Designing a nanobody against a LytTR family transcriptional regulator

The target was a LytTR family transcriptional regulator from Chitinophagaceae, possibly a single domain of it.

Target sequence: MIEYVENLKKHTRILVQKGIETLALKLEDVVLFYTQNRVVFVLDKEDHRYIYNKSLSELEEELDPHEFFRVNRQYILHIDAIKSFKPYERGKLQIRLNVENNSHTIVVSQHTAPVFKKWICTA

Starting nanobody, numbered sequentially along the chain rather than by an antibody scheme: QVQLQESGGGLVQAGGSLRLSCAVSGITSGIDIMYWYRQAPGKQRELVAIITRGGFIVYADSAKGRFTISRDNTKNTVYLQMDNLKPEDTAVYYCNALRDGDSYWGQGTQVTVSS

This is the structural model for those sequences.
């Protein structure tokens, strides 16, 4: 399919912080972004955690929507980070991540679940 | 208070084009997901298109190839460009916004396509 989108998402790396250092982290190595205590964290495939200096809403607008999806207010996931999902309460979904330490509880709301399912199948 | 206002509807001949707009006001944080629906007389409301904040797009089969959804997050506005319009596209078009788990609807704008 020929893509006619004029807004090309060309970022291959993002600047993140670990302690006093700034690193250029490859987006292909990102598992997820999340907020905790008003701070945005980035988790990579090696279970390293970094701080990012923009909001999830700003990130969402900069990231490739075919590779990343904002599943709720707290989480943006890379598509490859999703191992499975199951029904959770009325119309919601609970996501299982493709990581060793699954300390994150990720729920997709009833209203977002249909769009999430379409994204999984077409992204 | 969150309010959605559709505009851009009207009367157009078959084969023509219209651009619908949906302006969202009463918010500071923006909208997570924007939808266009339509409802023809005597029919159920049907989905036309979806766009997320990040730009992921879904079209209903009836809209593919003819309609284009887009959004301007700086203006909190979503658009529906409708090309090659047909009489069966005649309906009231509604925008719908999802923000923080809550759903908001506009009042609708009439599109009438004459043959």
């Amino acid at each position: 399919m020929i893509e006619y989108v004029e807004n090309l998402k060309k970022h291959t790396r993002i600047l993140v912080q670990k302690g006093i250092e700034t690193l250029a982290l490859k987006l292909e190595d990102v598992v997820l972004f999340y907020t905790q205590n008003r701070v945005v964290f980035v988790l990579d495939k090696e279970d390293h955690r970094y701080i990012y200096n923009k909001s999830l809403s700003e990130l969402e607008e900069e990231l490739d929507p075919h590779e990343f999806f904002r599943v709720n207010r707290q989480y943006i996931l890379h598509i490859d980070a999703i191992k499975s999902f199951k029904p959770y309460e009325r119309g919601k979904l609970q996501i299982r991540l493709n990581v060793e330490n699954n300390s994150h509880t990720i729920v997709v709301s009833q209203h977002t679940a249909p769009v999430f399912k379409k994204w999984i199948c077409t992204a | 208070q969150v309010q959605l206002q559709e505009s851009g509807g009207g009367l157009v001949q078959a084969g023509g084009s219209l651009r619908l707009s949906c302006a969202v006001s009463g918010i500071t944080s923006g909208i997570d997901i924007m939808y266009w629906y339509r409802q023809a007389p005597g029919k159920q409301r049907e989905l036309v298109a979806i766009i997320t904040r990040g730009g992921f797009i879904v079209y209903a089969d009836s809209a593919k190839g003819r309609f284009t959804i887009s959004r301007d997050n700086t203006k909190n506005t979503v658009y529906l460009q409708m090309d090659n319009l047909k009489p069966e596209d005649t309906a009231v078009y509604y925008c719908n916004a999802l923000r923080d788990g809550d759903s908001y609807w506009g009042q609708g704008t009439q599109v009438t396509v004459s043959s």

All structures and binding outcomes here came from computed predictions, and none was measured.

The first mutant carried G101L in CDR3, where the binder's glycine only grazed the target's His111. It ranked about level with the starting design, which remained the template. Leucine brushed the target's Ser109 and His111 without settling against either. A hydrophobic side chain generally pays off when it is buried, and this one probably buried too little to matter.

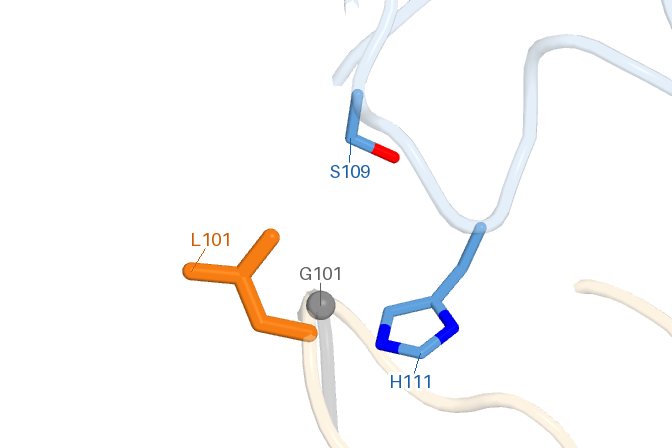
G101L near the target's Ser109 and His111, with the old side chain in gray, the new one in orange and target residues in blue. In every panel, a dashed line is a polar contact in that particular model; only those that persist from model to model count as bonds in the text.

The mutation R53K changed a CDR2 arginine that lay against the target's Ser57, Glu60 and Glu61. It formed a salt bridge with Glu60, while also sitting near the like charge of the target's Arg70. Predicted affinity was lower, and the arginine stayed. Lysine still met both glutamates and hydrogen-bonded to Ser57, but the salt bridge disappeared, as did a backbone hydrogen bond from the binder's Gly54 to the target's Lys9. Positive charge alone was evidently not enough, perhaps because arginine's longer reach and broad guanidinium group fit Glu60 more closely.

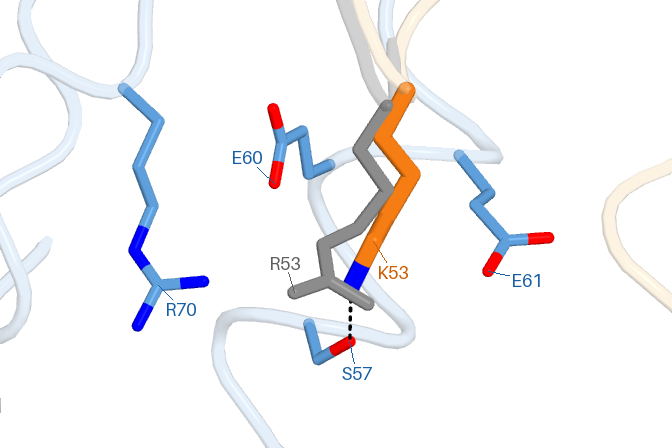
R53K with the target's Ser57, Glu60, Glu61 and Arg70.

In CDR3, D100L replaced an aspartate that made a salt bridge with the target's Arg73. This mutant underperformed in silico and was dropped. Leucine rested against Arg73 but could not pair with its charge, so the likely cost was the exchange of a salt bridge for a simple nonpolar contact.

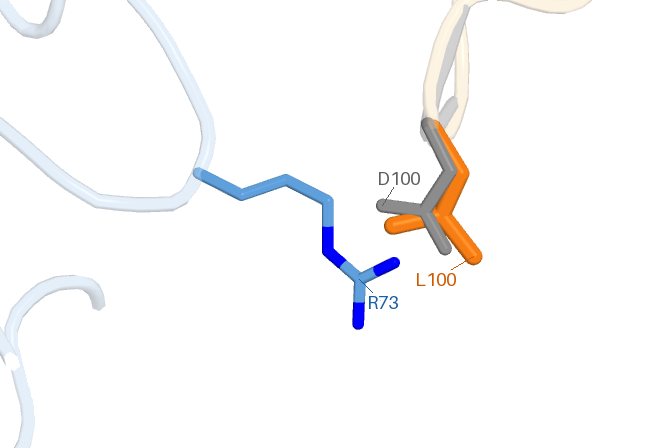
D100L beside the target's Arg73.

G55R put an arginine in CDR2, in place of a glycine that had only slight contact with the target's Pro65. The mutant ranked better and became the template. Arg55 lightly touched the target's Glu61 and Pro65, while the binder's Gly54 lost its backbone hydrogen bond to the target's Lys9. Such light contacts do not fully explain the gain, but a positive side chain near the acidic pair Glu60 and Glu61 plausibly added electrostatic attraction.

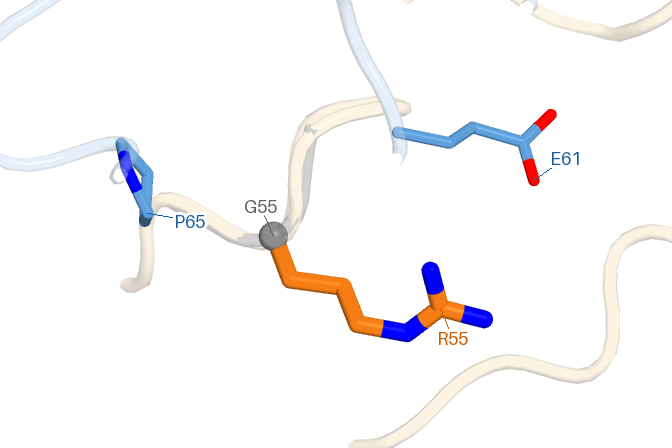
G55R with the target's Glu61 and Pro65.

On this template, R53T substituted a short, neutral residue for the arginine that bridged to the target's Glu60 and lay along Ser57 and Glu61. The mutant ranked far worse and was discarded. No reliable bound arrangement was predicted, so its contacts could not be read. Threonine has neither the length nor the charge of arginine, and probably gave up both the packing and the salt bridge.

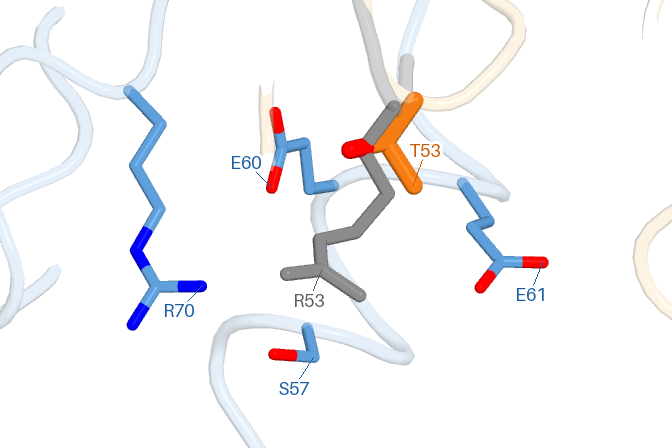
R53T laid onto the template's pose, with the target's Ser57, Glu60, Glu61 and Arg70.

L98H altered the CDR3 leucine that sat against the target's His111. It lowered predicted affinity and was not kept. The new histidine still met His111. Elsewhere, the binder's Gly54 gained a backbone hydrogen bond to the target's Glu60, and the binder's Arg99 came close to the like charge of the target's Arg73. That repulsion may have hurt, and a polar ring may also have covered His111 less well than an aliphatic side chain.

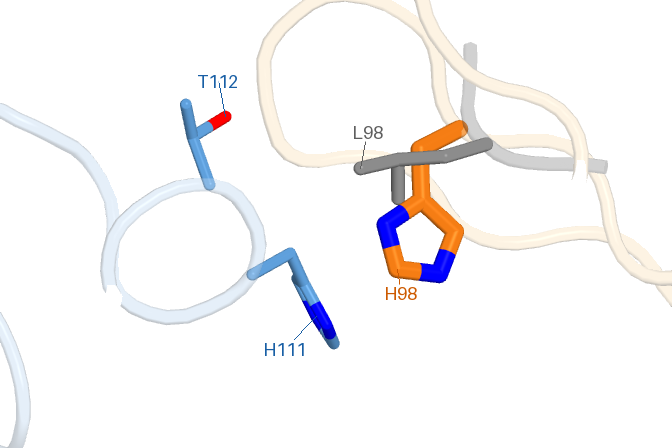
L98H with the target's His111 and Thr112.

The CDR2 mutation G54Q added a side chain where the binder's glycine skimmed the target's Glu60, Glu61 and Pro65. Predicted affinity was much lower, so the template was unchanged. The complex could not be modelled with confidence. Glycine lets a loop approach a surface closely and adopt backbone angles that strain other residues, and either property could have been needed here.

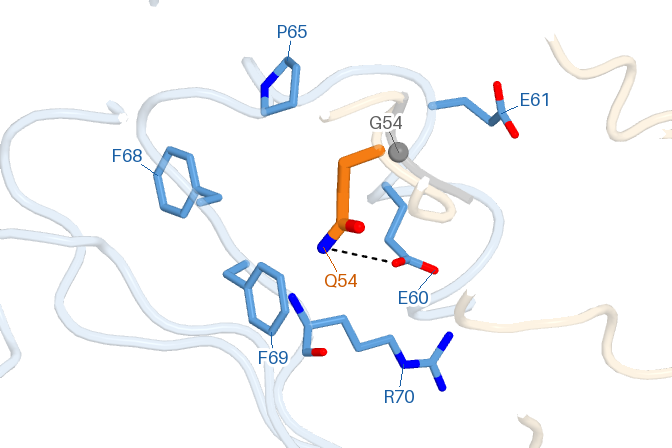
G54Q among the target's Glu60, Glu61, Pro65, Phe68, Phe69 and Arg70.

Further along CDR2, V58N exchanged a valine that leaned on the target's Lys118 for a polar residue of similar size. The mutant underperformed the template in silico and was set aside. Asparagine kept the contact with Lys118, and the binder's Gly54 gained a backbone hydrogen bond to the target's Glu60. Much of a lysine side chain is hydrocarbon, and valine was probably a better partner for that stretch than an amide.

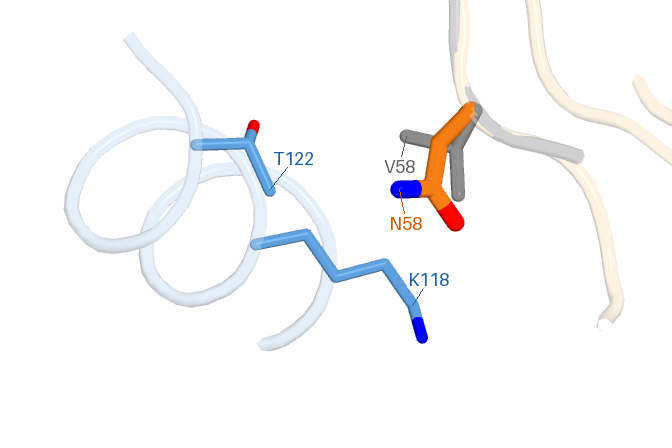
V58N with the target's Lys118 and Thr122.

I33R changed a CDR1 isoleucine that packed against the target's Val115. Predicted affinity was essentially unchanged, and isoleucine was retained. Arginine lay on the target's Thr112 and Val115 and formed hydrogen bonds to Thr112 and the backbone of His111, while the binder's Arg53 gained a salt bridge with the target's Glu61. More contacts did not mean a better design, possibly because the cost of ordering a flexible side chain and stripping water from its charge cancelled the benefit.

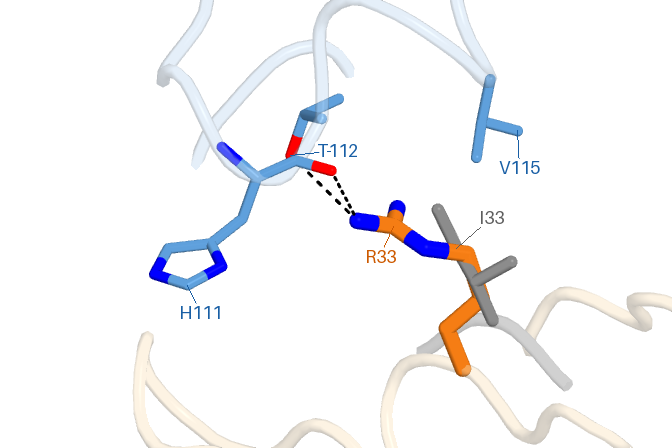
I33R with the target's His111, Thr112 and Val115.

G54H placed an aromatic ring at the CDR2 glycine that lightly touched the target's Glu60, Glu61 and Pro65. This mutant ranked far below the template and was rejected. As with glutamine, the prediction gave no dependable binding geometry. A similar result from a flexible amide and a rigid ring suggested a problem of space or backbone shape more than of particular chemistry.

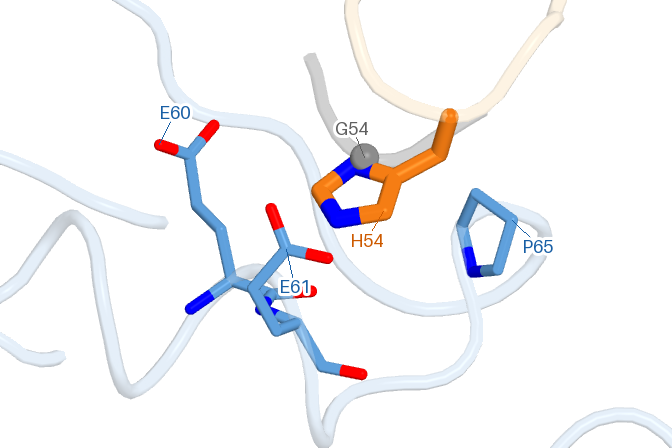
G54H with the target's Glu60, Glu61 and Pro65.

D102E lengthened a CDR3 aspartate that had no consistent contact with the target. The ranking hardly moved, and the mutation was not carried forward. Glutamate found no lasting partner either. A change that preserves charge and stays out of the interface would be expected to have little effect.

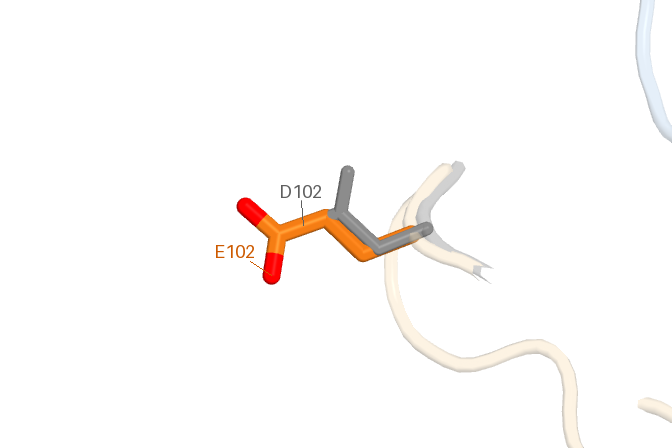
D102E, with no target residue near enough to be drawn.

G54R introduced a long, positive side chain at the binder glycine bordering the target's Glu60, Glu61 and Pro65. It underperformed in silico by a wide margin, and glycine was kept. Again the bound arrangement was uncertain. Arginine had helped one residue away, at position 55, but even a charge complementary to the glutamates could not rescue position 54. The simplest inference was that this part of the loop needed glycine's small size or conformational freedom.

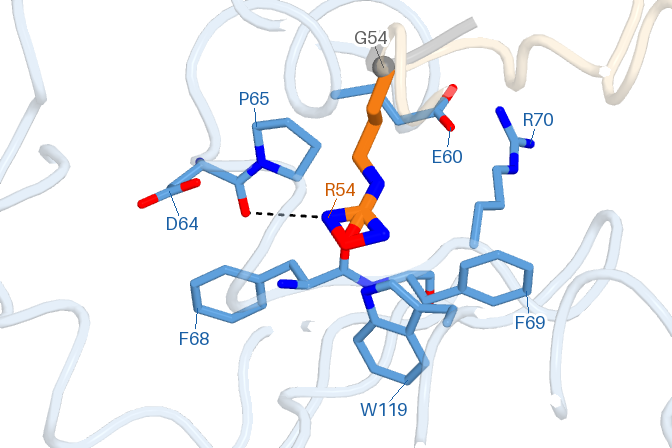
G54R among the target's Glu60, Asp64, Pro65, Phe68, Phe69, Arg70 and Trp119.

In CDR1, Y35T shrank a tyrosine that rested on the target's Val115. The mutant outperformed the template in silico and took its place, now carrying both G55R and Y35T. Thr35 made no persistent contact with the target. The binder's Ser103 began to pack against the target's His111, and the binder's Phe56 lost a contact with Val115. The benefit therefore seems to have been indirect: removing the bulky ring may have let CDR3 settle differently against His111.

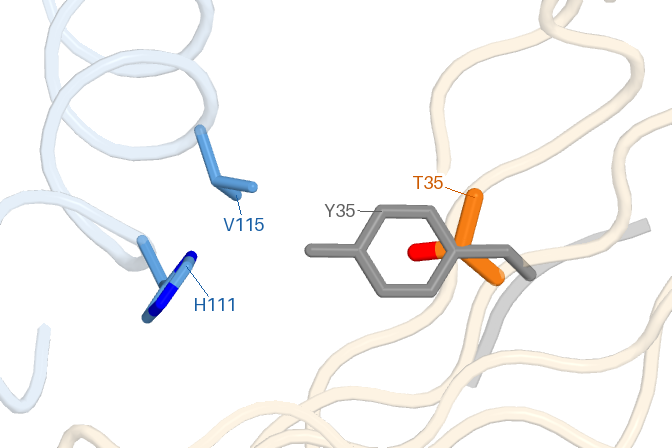
Y35T with the target's His111 and Val115.

I50W enlarged a CDR2 isoleucine that sat against the target's Val115 and Lys118. Its predicted affinity was far lower, and it was not adopted. Tryptophan kept those contacts and also reached the target's Pro114, so lost contact at this position does not explain the result. The large, rigid indole may have fitted poorly in a space suited to isoleucine, disturbing the packing around it.

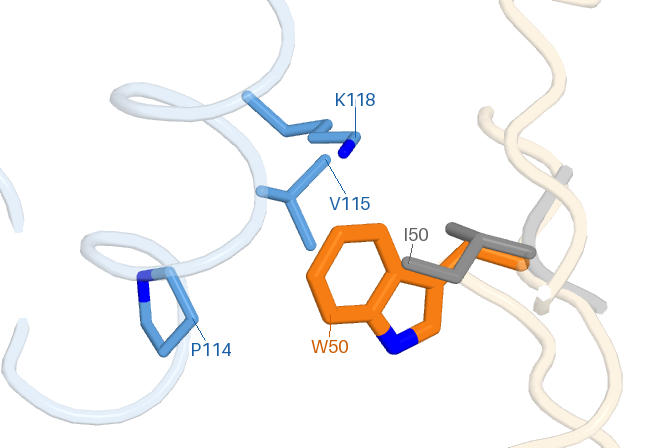
I50W with the target's Pro114, Val115 and Lys118.

R53Y put an aromatic residue in place of the binder arginine that spanned the target's Ser57, Glu60 and Glu61 and paired with the charge of Glu60. The mutant ranked far worse, leaving Arg53 in the template. Tyrosine covered the same target residues, and the binder's Phe56 gained contact with the target's His66, but the salt bridge was gone. Taken with lysine and threonine, this suggested that the site wanted arginine's particular combination of charge, reach and shape.

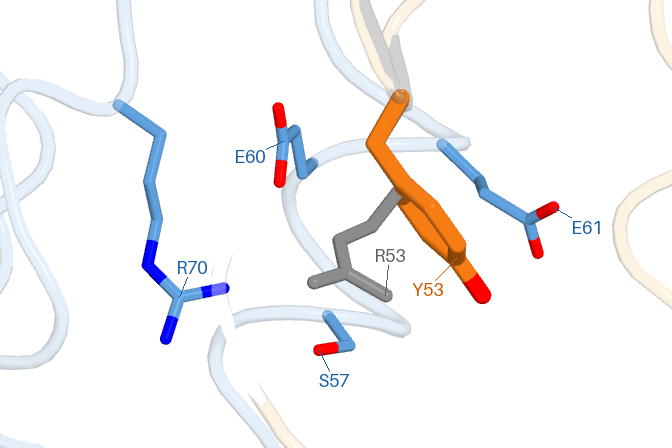
R53Y with the target's Ser57, Glu60, Glu61 and Arg70.

I57T changed a CDR2 isoleucine that did not steadily touch the target. Predicted affinity fell, and isoleucine stayed. Threonine made no stable target contact either, so the interface offers no direct explanation. Ile57 may have helped to position its neighbours in the binder, Phe56 and Val58, which did touch the target.

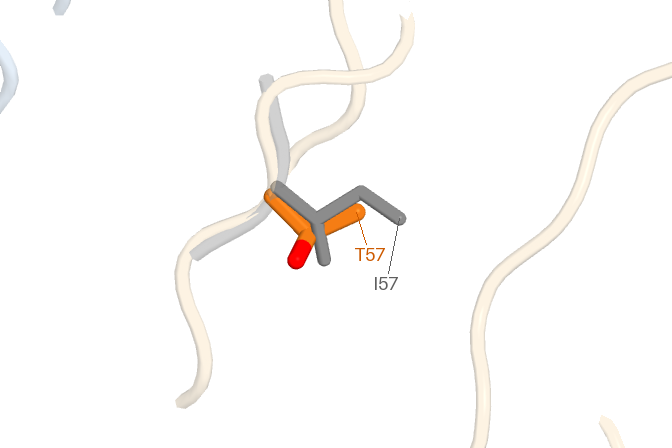
I57T, with no target residue within drawing range.

F56R replaced the CDR2 phenylalanine that packed against the target's Trp119. This mutant ranked much worse than the template and was discarded. It yielded no trustworthy model of the complex. The mutation probably removed an important contact between aromatic side chains, and it put a charge where a nonpolar ring had been, in the region of the target's positive Lys118.

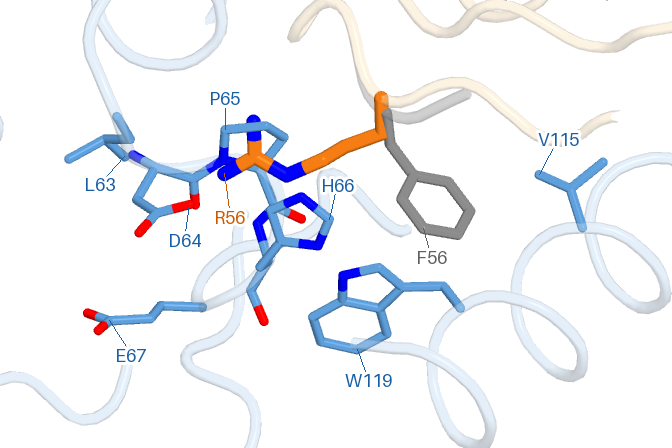
F56R laid onto the template's pose, with the target's Leu63, Asp64, Pro65, His66, Glu67, Val115 and Trp119.

G101R added a positive side chain at the CDR3 glycine that brushed the target's Ser109 and His111. It underperformed heavily in silico and was not retained. Arginine only grazed His111, which does little to account for so large a loss. Since leucine had been tolerated here on the starting design, charge is a likelier cause than simply having a side chain. The target's Arg73, which had paired with the binder's adjacent Asp100, is one possible source of repulsion.

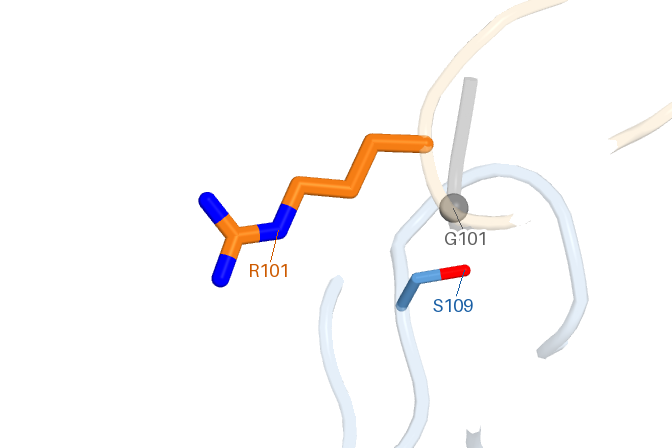
G101R near the target's Ser109.

L98I swapped the CDR3 leucine lying against the target's His111 for its isomer. Predicted affinity was higher, and this mutant became the template. Isoleucine packed against the same histidine, so the contacts alone do not reveal the reason. Branching closer to the backbone may have improved the fit or steadied the loop, while preserving the aliphatic character that L98H had removed.

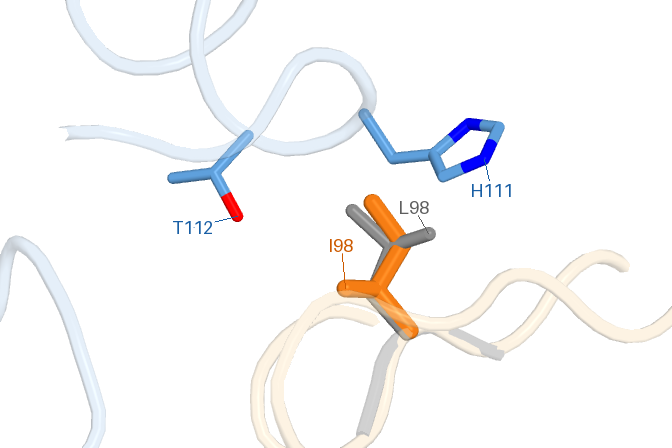
L98I with the target's His111 and Thr112.

The best design overall combined G55R, Y35T and L98I. It ranked far better than the starting nanobody, and its interface was predicted with confidence.

Final sequence: QVQLQESGGGLVQAGGSLRLSCAVSGITSGIDIMTWYRQAPGKQRELVAIITRGRFIVYADSAKGRFTISRDNTKNTVYLQMDNLKPEDTAVYYCNAIRDGDSYWGQGTQVTVSS

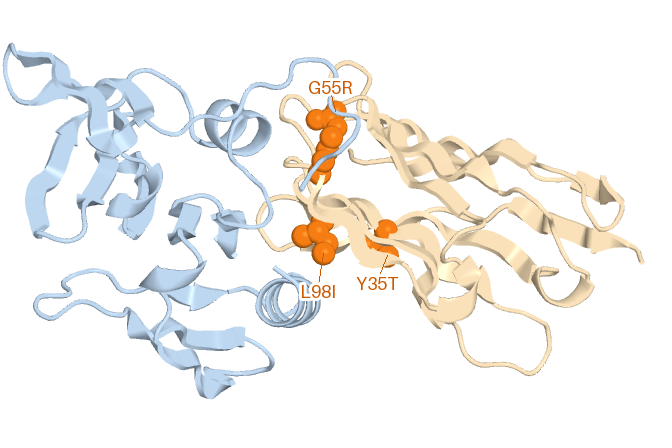
The whole final complex, with the target in pale blue, the binder in pale orange and the side chains that differ from the start as orange spheres.

The predictions favored a binder that met this target mainly through CDR2, with positive charge directed at its acidic helix. In the final model, the binder's Arg53 lay along the target's Ser57, Glu60 and Glu61 and bridged to Glu60, despite the target's nearby Arg70. The binder's Arg55 now formed a salt bridge with Glu61, which also hydrogen-bonded to the framework residue Asn73. Between the two binder arginines, position 54 favored glycine over every replacement tried.

On the target's other contacted helix, the predictions favored well-fitted nonpolar side chains: the binder's aromatic Phe56 against Lys118 and Trp119, Ile50 against Val115 and Lys118, and Val58 against Lys118. The binder's Ile33 also covered Val115, although arginine did about as well there. The target's His111 was met by the binder's Ile98 and Ser103, with isoleucine preferred at position 98 and the smaller threonine preferred over tyrosine at position 35. Ile57 was favored over threonine without touching the target. Asp100 was favored over leucine, although its early salt bridge to the target's Arg73 was not among the final contacts.

The changes most strongly disfavored in the predictions were threonine or tyrosine at binder position 53, added side chains at 54, tryptophan at 50, and arginine at 56 or 101. Lysine at 53 and polar substitutions at 58 and 98 carried smaller predicted penalties. Throughout, the ranking appeared to reward the fit of a side chain to its particular site more than the addition of contacts.